# Designing a minibinder against MsrB

Our starting design is an 81-residue minibinder with three helices, set against the peptide methionine sulfoxide reductase MsrB from Pseudomonadota. All the structures and outcomes we will discuss are computed predictions, with no assay behind them.

Target sequence: MSNKISKTEAEWRAQLTPEQFAICREKGTERAFTGHYHDCHEPGIYRCVCCGKALFDSNTKFDSGSGWPSFWQPVQADNVATAEDRSFFMRRTEVVCADCGAHLGHVFDDGPKPTGLRYCINSASLRLDRTGKVDSPDGA

Starting binder: DPEEEAAEVLREAEAFLEEAERVKDLLYEQGGDPSILDDLLEVVRQYRRKLRRNPAYAREVREEIEEMQRGFRRYLRRLAQ

Helix 2 supplies most of the interface. Its D39 hydrogen-bonds to target T29 and forms a salt bridge with R92, while its E42 rests on target W68 and pairs with R118. Binder I36, L40 and V43 gather around target M90, and R49 and K50 pair with target D110 and D109.

From helix 3, E64 and E67 pair with target R91, M68 meets M90, and Y75 lies against F88. Helix 1 adds Y28, against target R31.

Each step makes substitutions in the parent sequence, meaning the best binder so far, and is compared with it.

## 1. D39K/L40M/E42N

These three substitutions in helix 2 are predicted to impair binding, and the parent stays. No reliable pose emerges, so we reason from the old contacts. Lysine puts a positive charge where D39 paired with target R92, and asparagine cannot replace the salt bridge from E42 to target R118. Either could be costly, as could disturbing L40 beside target F89 and M90.

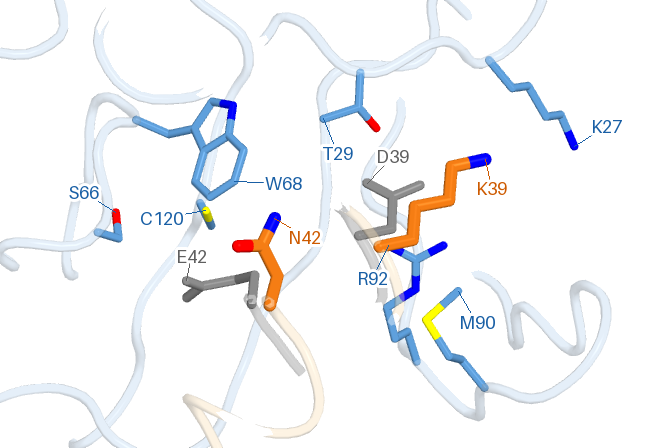
D39K and E42N laid onto the parent's pose near target T29, W68 and R92, with old side chains gray, new ones orange and target residues blue. Dashes in these pictures mark polar contacts in a single prediction; a bond that most other predictions lack is treated as absent in the text.

## 2. Y28L/K50Y

The predicted effect of Y28L/K50Y is strongly negative, and we discard it. The variant cannot be placed with confidence. Leucine removes the aromatic ring that lay against target R31, and tyrosine removes the charge that paired with target D109. We cannot tell which matters more.

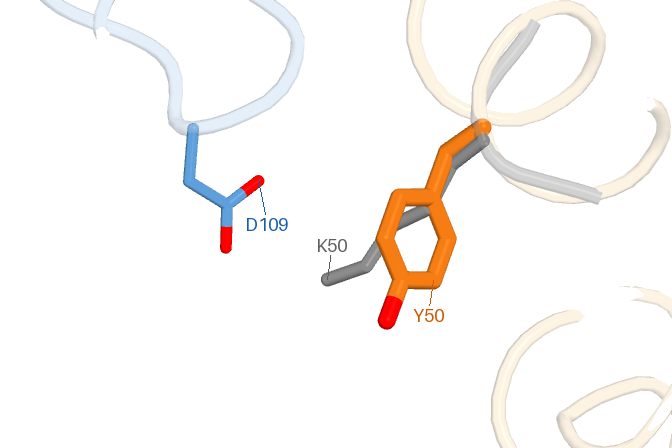
K50Y laid onto the parent's pose, with target D109.

## 3. V43R/R78Q

V43R/R78Q is inferior by the score and is dropped. Its placement is uncertain, but the parent's V43 sits against target M90 and R92, where a long, positive side chain would plausibly be crowded and repelled. Binder R78, on helix 3, only grazed target F88, so I suspect position 43.

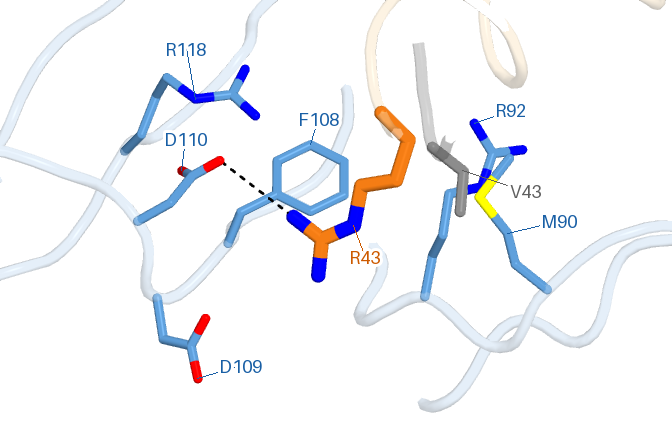
V43R among target M90, R92, F108 and R118.

## 4. E42Q/G71M

This pair is predicted to impair binding severely, so we keep the parent. No dependable pose results. Glutamine preserves the shape of E42 but loses the charge facing target R118. On helix 3, methionine adds bulk where G71 lay just within reach of target F88 and F89. Both are plausible causes.

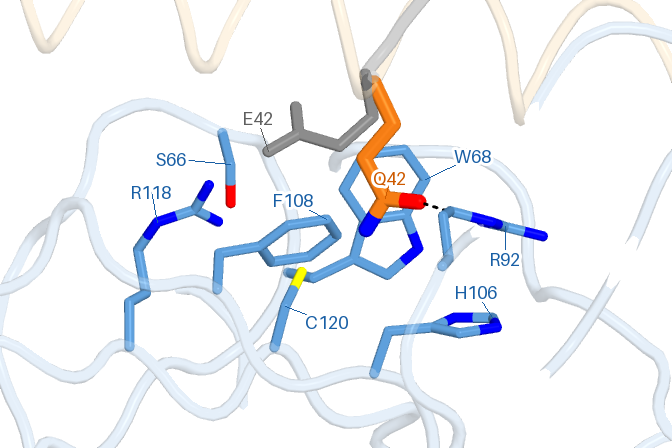
E42Q with target W68, R92 and R118.

## 5. Q46R/M68R

With Q46R/M68R the predicted effect is negative, and neither arginine is kept. The arrangement of the complex is unresolved. Binder Q46 lay against target F108 and D110, and M68 against target M90. Although D110 might welcome a positive partner, this face of the target carries several arginines and may tolerate added ones poorly.

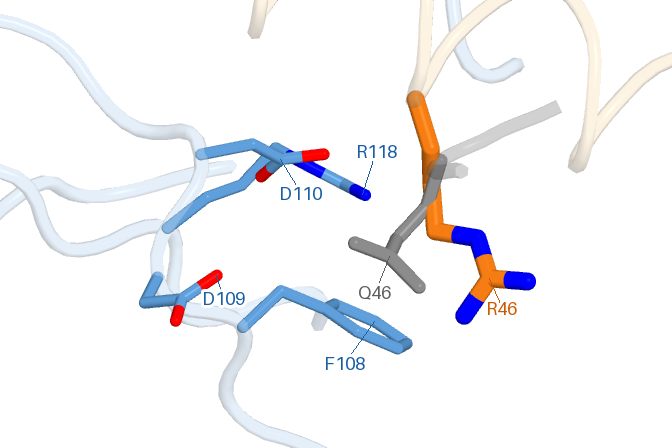
Q46R beside target F108, D110 and R118.

## 6. Y28R/V43S

By the score, Y28R/V43S is inferior, and the parent remains. We have no trustworthy pose to inspect. Arginine at 28 would bring like charge toward target R31, and serine at 43 offers less nonpolar surface to target M90. Both replacements for V43 have been more polar, though neither came alone.

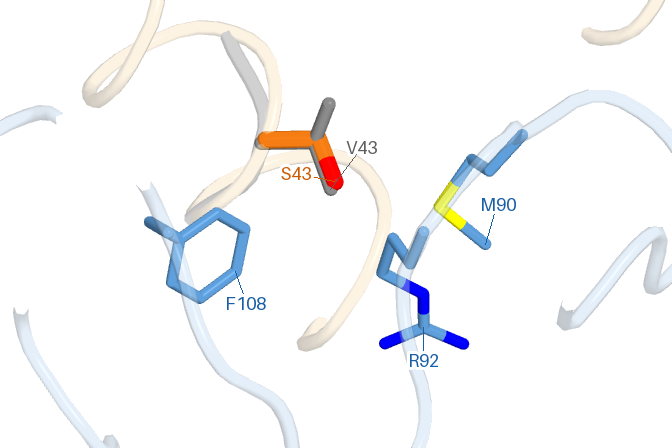
V43S laid onto the parent's pose, with target M90, R92 and F108.

## 7. E42S/R53N

E42S/R53N is predicted to impair binding and is set aside, with no settled pose. Serine is short and neutral, so it would give up the salt bridge to target R118 and probably some contact with W68. Binder R53 only brushed target D110. Every variant that neutralizes position 42 has lost ground, which suggests that its charge matters.

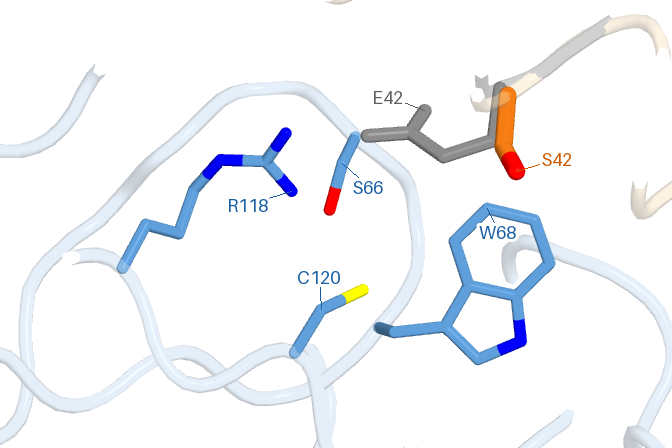
E42S laid onto the parent's pose near target S66, W68 and R118.

## 8. M68L/Y75Q

These helix 3 substitutions leave predicted binding about the same, and the parent is retained. Position 68 trades target M90 for F89, and position 75 trades F88 for F89. Binder R53 also gains a hydrogen bond to the backbone of target G111. The target's loop apparently accepts more than one packing arrangement.

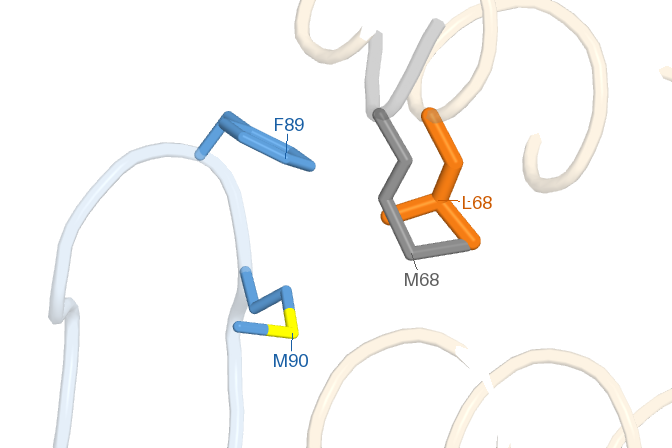
M68L with target F89 and M90.

## 9. E64D/F72G/Y75W

The predicted effect here is roughly neutral, so nothing is carried forward. The shorter D64 still pairs with target R91, position 72 remains marginal to F89, and W75 moves from F88 to F89. Elsewhere, binder R53 gains contact with target D110 and the G111 backbone, while I36 leaves M90. These gains and losses may cancel.

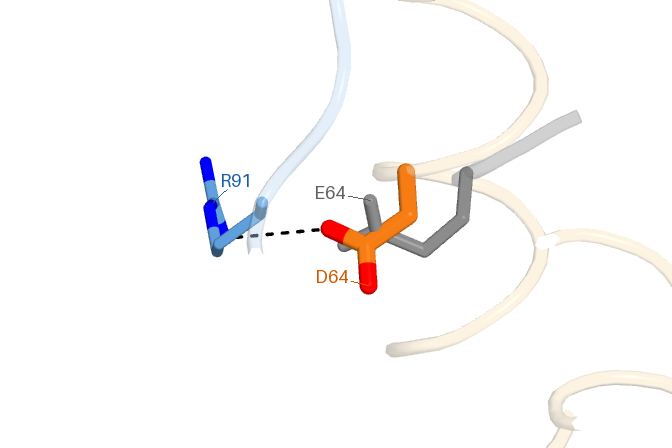
E64D with target R91.

## 10. D38Y/E42D/G71F

This variant is far inferior by the score and is rejected. It finds no convincing pose. Aspartate keeps the charge at 42 with a shorter reach. The other substitutions put large rings where small residues skimmed the target, D38 near R31 and W68, and G71 near F88 and F89. Crowding is possible, but we cannot apportion the blame.

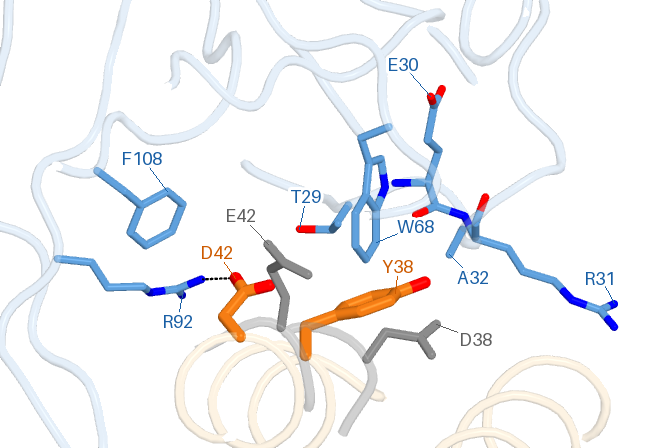
E42D and D38Y near target R31, A32, W68 and R92.

## 11. Q46M/M68V/F72R

Q46M/M68V/F72R is about level with the parent by the score, and does not replace it. Methionine at 46 meets target F108 and D110, just as glutamine did. V68 loses target M90 and only grazes F89, and R72 has no lasting partner. The original contact between M68 and target M90 again looks dispensable.

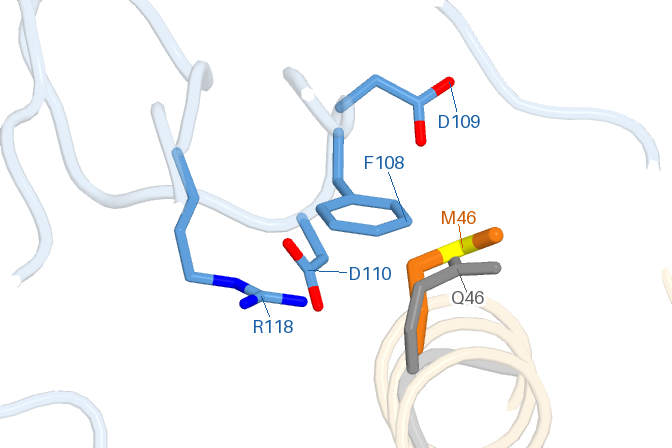
Q46M beside target F108 and D110.

## 12. R49Y/G71D

The predicted effect of R49Y/G71D is negative, and the parent stands. Without a reliable pose, we can only infer why. Tyrosine relieves the like-charge approach to target R118 but forfeits the salt bridge to D110. Aspartate at 71 would put a charge near target F88 and F89. Every replacement of G71 has accompanied a loss, so space there may be tight.

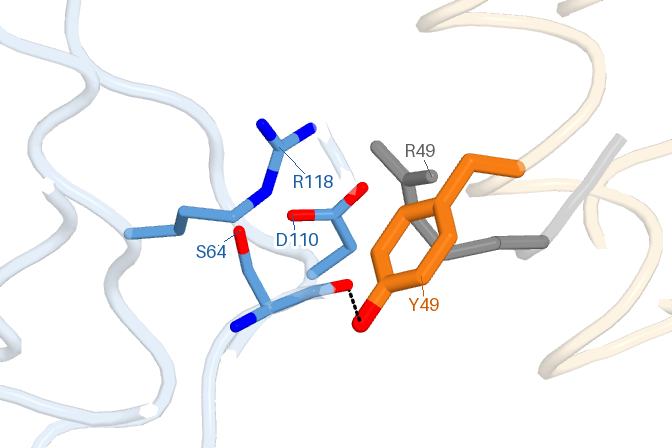
R49Y with target S64, D110 and R118.

## 13. D39E/E42D

D39E/E42D is predicted to improve binding greatly, and it becomes the parent sequence. The longer E39 keeps the hydrogen bond to target T29 and the salt bridge to R92, and now lies against W68 instead of M90. The shorter D42 still meets target W68 and pairs with R118.

Both charges survive, and only their reach changes. My inference is that these lengths fit the target's arginines better, though we cannot credit either substitution alone. E42D also appeared in step 10, so that loss probably reflects the substitutions accompanying it.

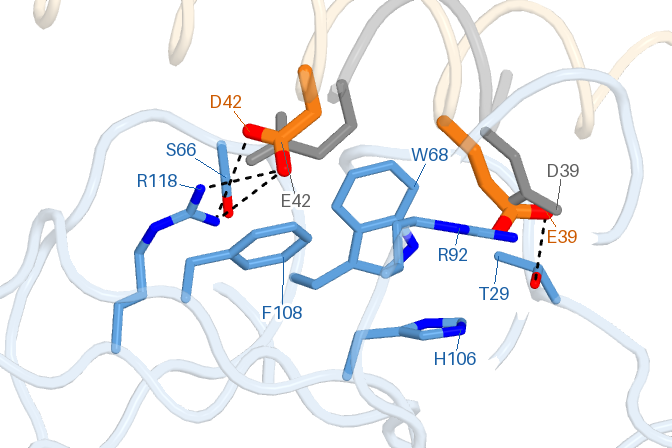
D39E and E42D with target T29, W68, R92 and R118.

## 14. E39Y/E64T/R74F

This combination is predicted to impair binding sharply, and we stay with the parent. Y39 lies against target M90, R92 and F108, but loses the T29 hydrogen bond and the R92 salt bridge. T64 loses its pairing with target R91, and F74 has less contact with F89 than R74 had.

The disturbance spreads: binder V43 leaves target M90, Q46 leaves F108, and R49 loses its salt bridge to D110. New contacts, including binder D25 with target R31, do not make up the difference. Nonpolar packing seems a poor exchange for the acidic anchors.

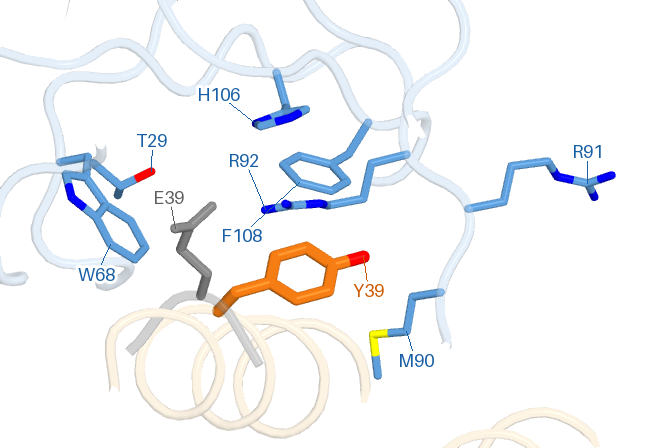
E39Y among target T29, M90, R92 and F108.

## 15. I36N/R70A

I36N/R70A is superior by the score, and we adopt it. Position 36, which in this parent lies against target F88, keeps that contact as asparagine. Position 70 has no persistent target contact before or after.

The gains appear elsewhere: binder E39 adds contact with target M90, R49 settles against D110, and K50 recovers its salt bridge to D109. Helix 2 may be seated better, but the contacts at the substituted positions do not explain why.

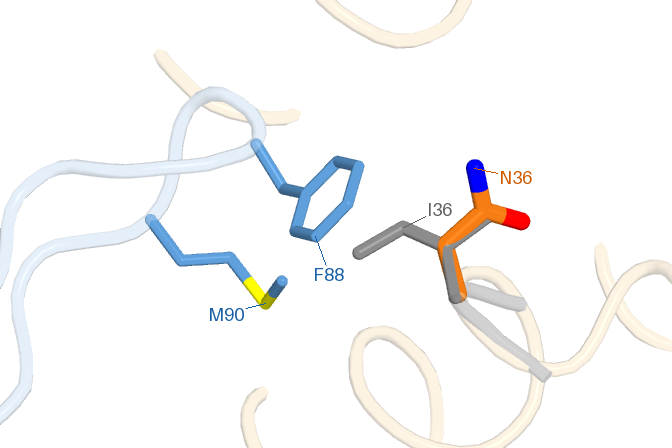
I36N with target F88 and M90.

## 16. Q46S/R49K/R53Q

The predicted effect of these helix 2 substitutions is positive, and all three go forward. S46 gives up packing against target F108 and D110 for a hydrogen bond to D110. K49 bonds to the D110 backbone, replacing the arginine's salt bridge. Q53 lets go of D110, whose backbone R53 had bonded.

So a salt bridge at 49 is not essential. Smaller polar side chains may fit this loop better, and removing arginines may ease repulsion from target R118.

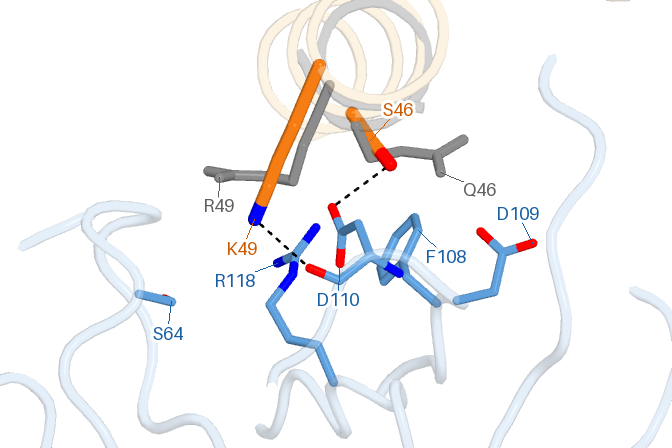
Q46S and R49K near target F108, D110 and R118.

## 17. D1S/D38E

D1S/D38E is predicted to improve binding, and both substitutions are kept. Position 1, at the binder's N-terminus, has no steady partner in either form. E38 does what D38 did in the parent, hydrogen-bonding to the backbone of target A32 and resting against A32 and W68. Its extra length may ease that geometry, but the contacts show no clear cause.

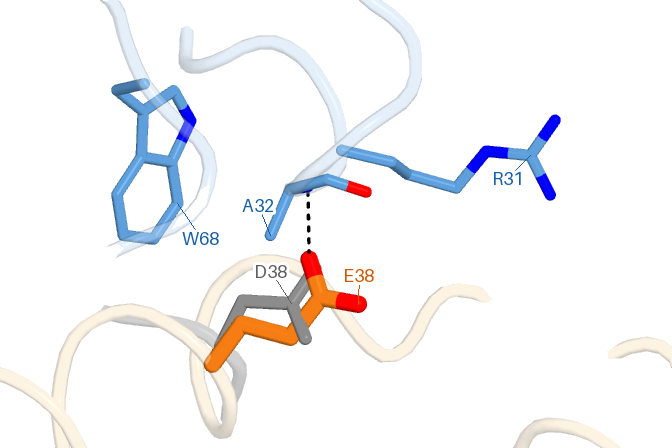
D38E with target R31, A32 and W68.

## What this target wants from a binder

The best design is the product of step 17: SPEEEAAEVLREAEAFLEEAERVKDLLYEQGGDPSNLEELLDVVRSYRKKLRQNPAYAREVREEIEEMQAGFRRYLRRLAQ

It carries D1S/I36N/D38E/D39E/E42D/Q46S/R49K/R53Q/R70A. It is far superior to the starting design by the score, and its interface is predicted with confidence.

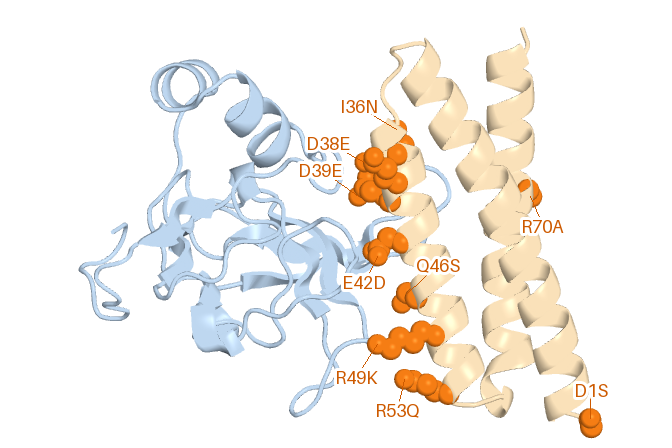
The final complex, with the target pale blue, the binder pale orange and side chains that differ from the start as orange spheres.

Above all, the predictions favor an acidic patch on helix 2. Binder E39 engages target T29 and R92, D42 pairs with R118, and E38 bonds to the A32 backbone, all three resting on W68. Side-chain length appears to matter along with charge.

Beside that patch, the favored designs keep nonpolar L40 against target F89 and M90, and compact V43 against M90, R92 and F108. Further along, they meet target D110 with hydrogen bonds from S46 and K49, and D109 with the positive charge of K50.

On helix 3, acidic E64 and E67 pair with target R91 and R86, while F72 and Y75 cover the target's F88 and F89 between them. Positions 68, 72 and 75 appear tolerant of several side chains.

The predictions argue against removing the negative charge at 39 or 42, making 43 polar, enlarging G71, or adding positive charge near the target's arginines. Since the substitutions came in groups, each of these cautions remains an inference.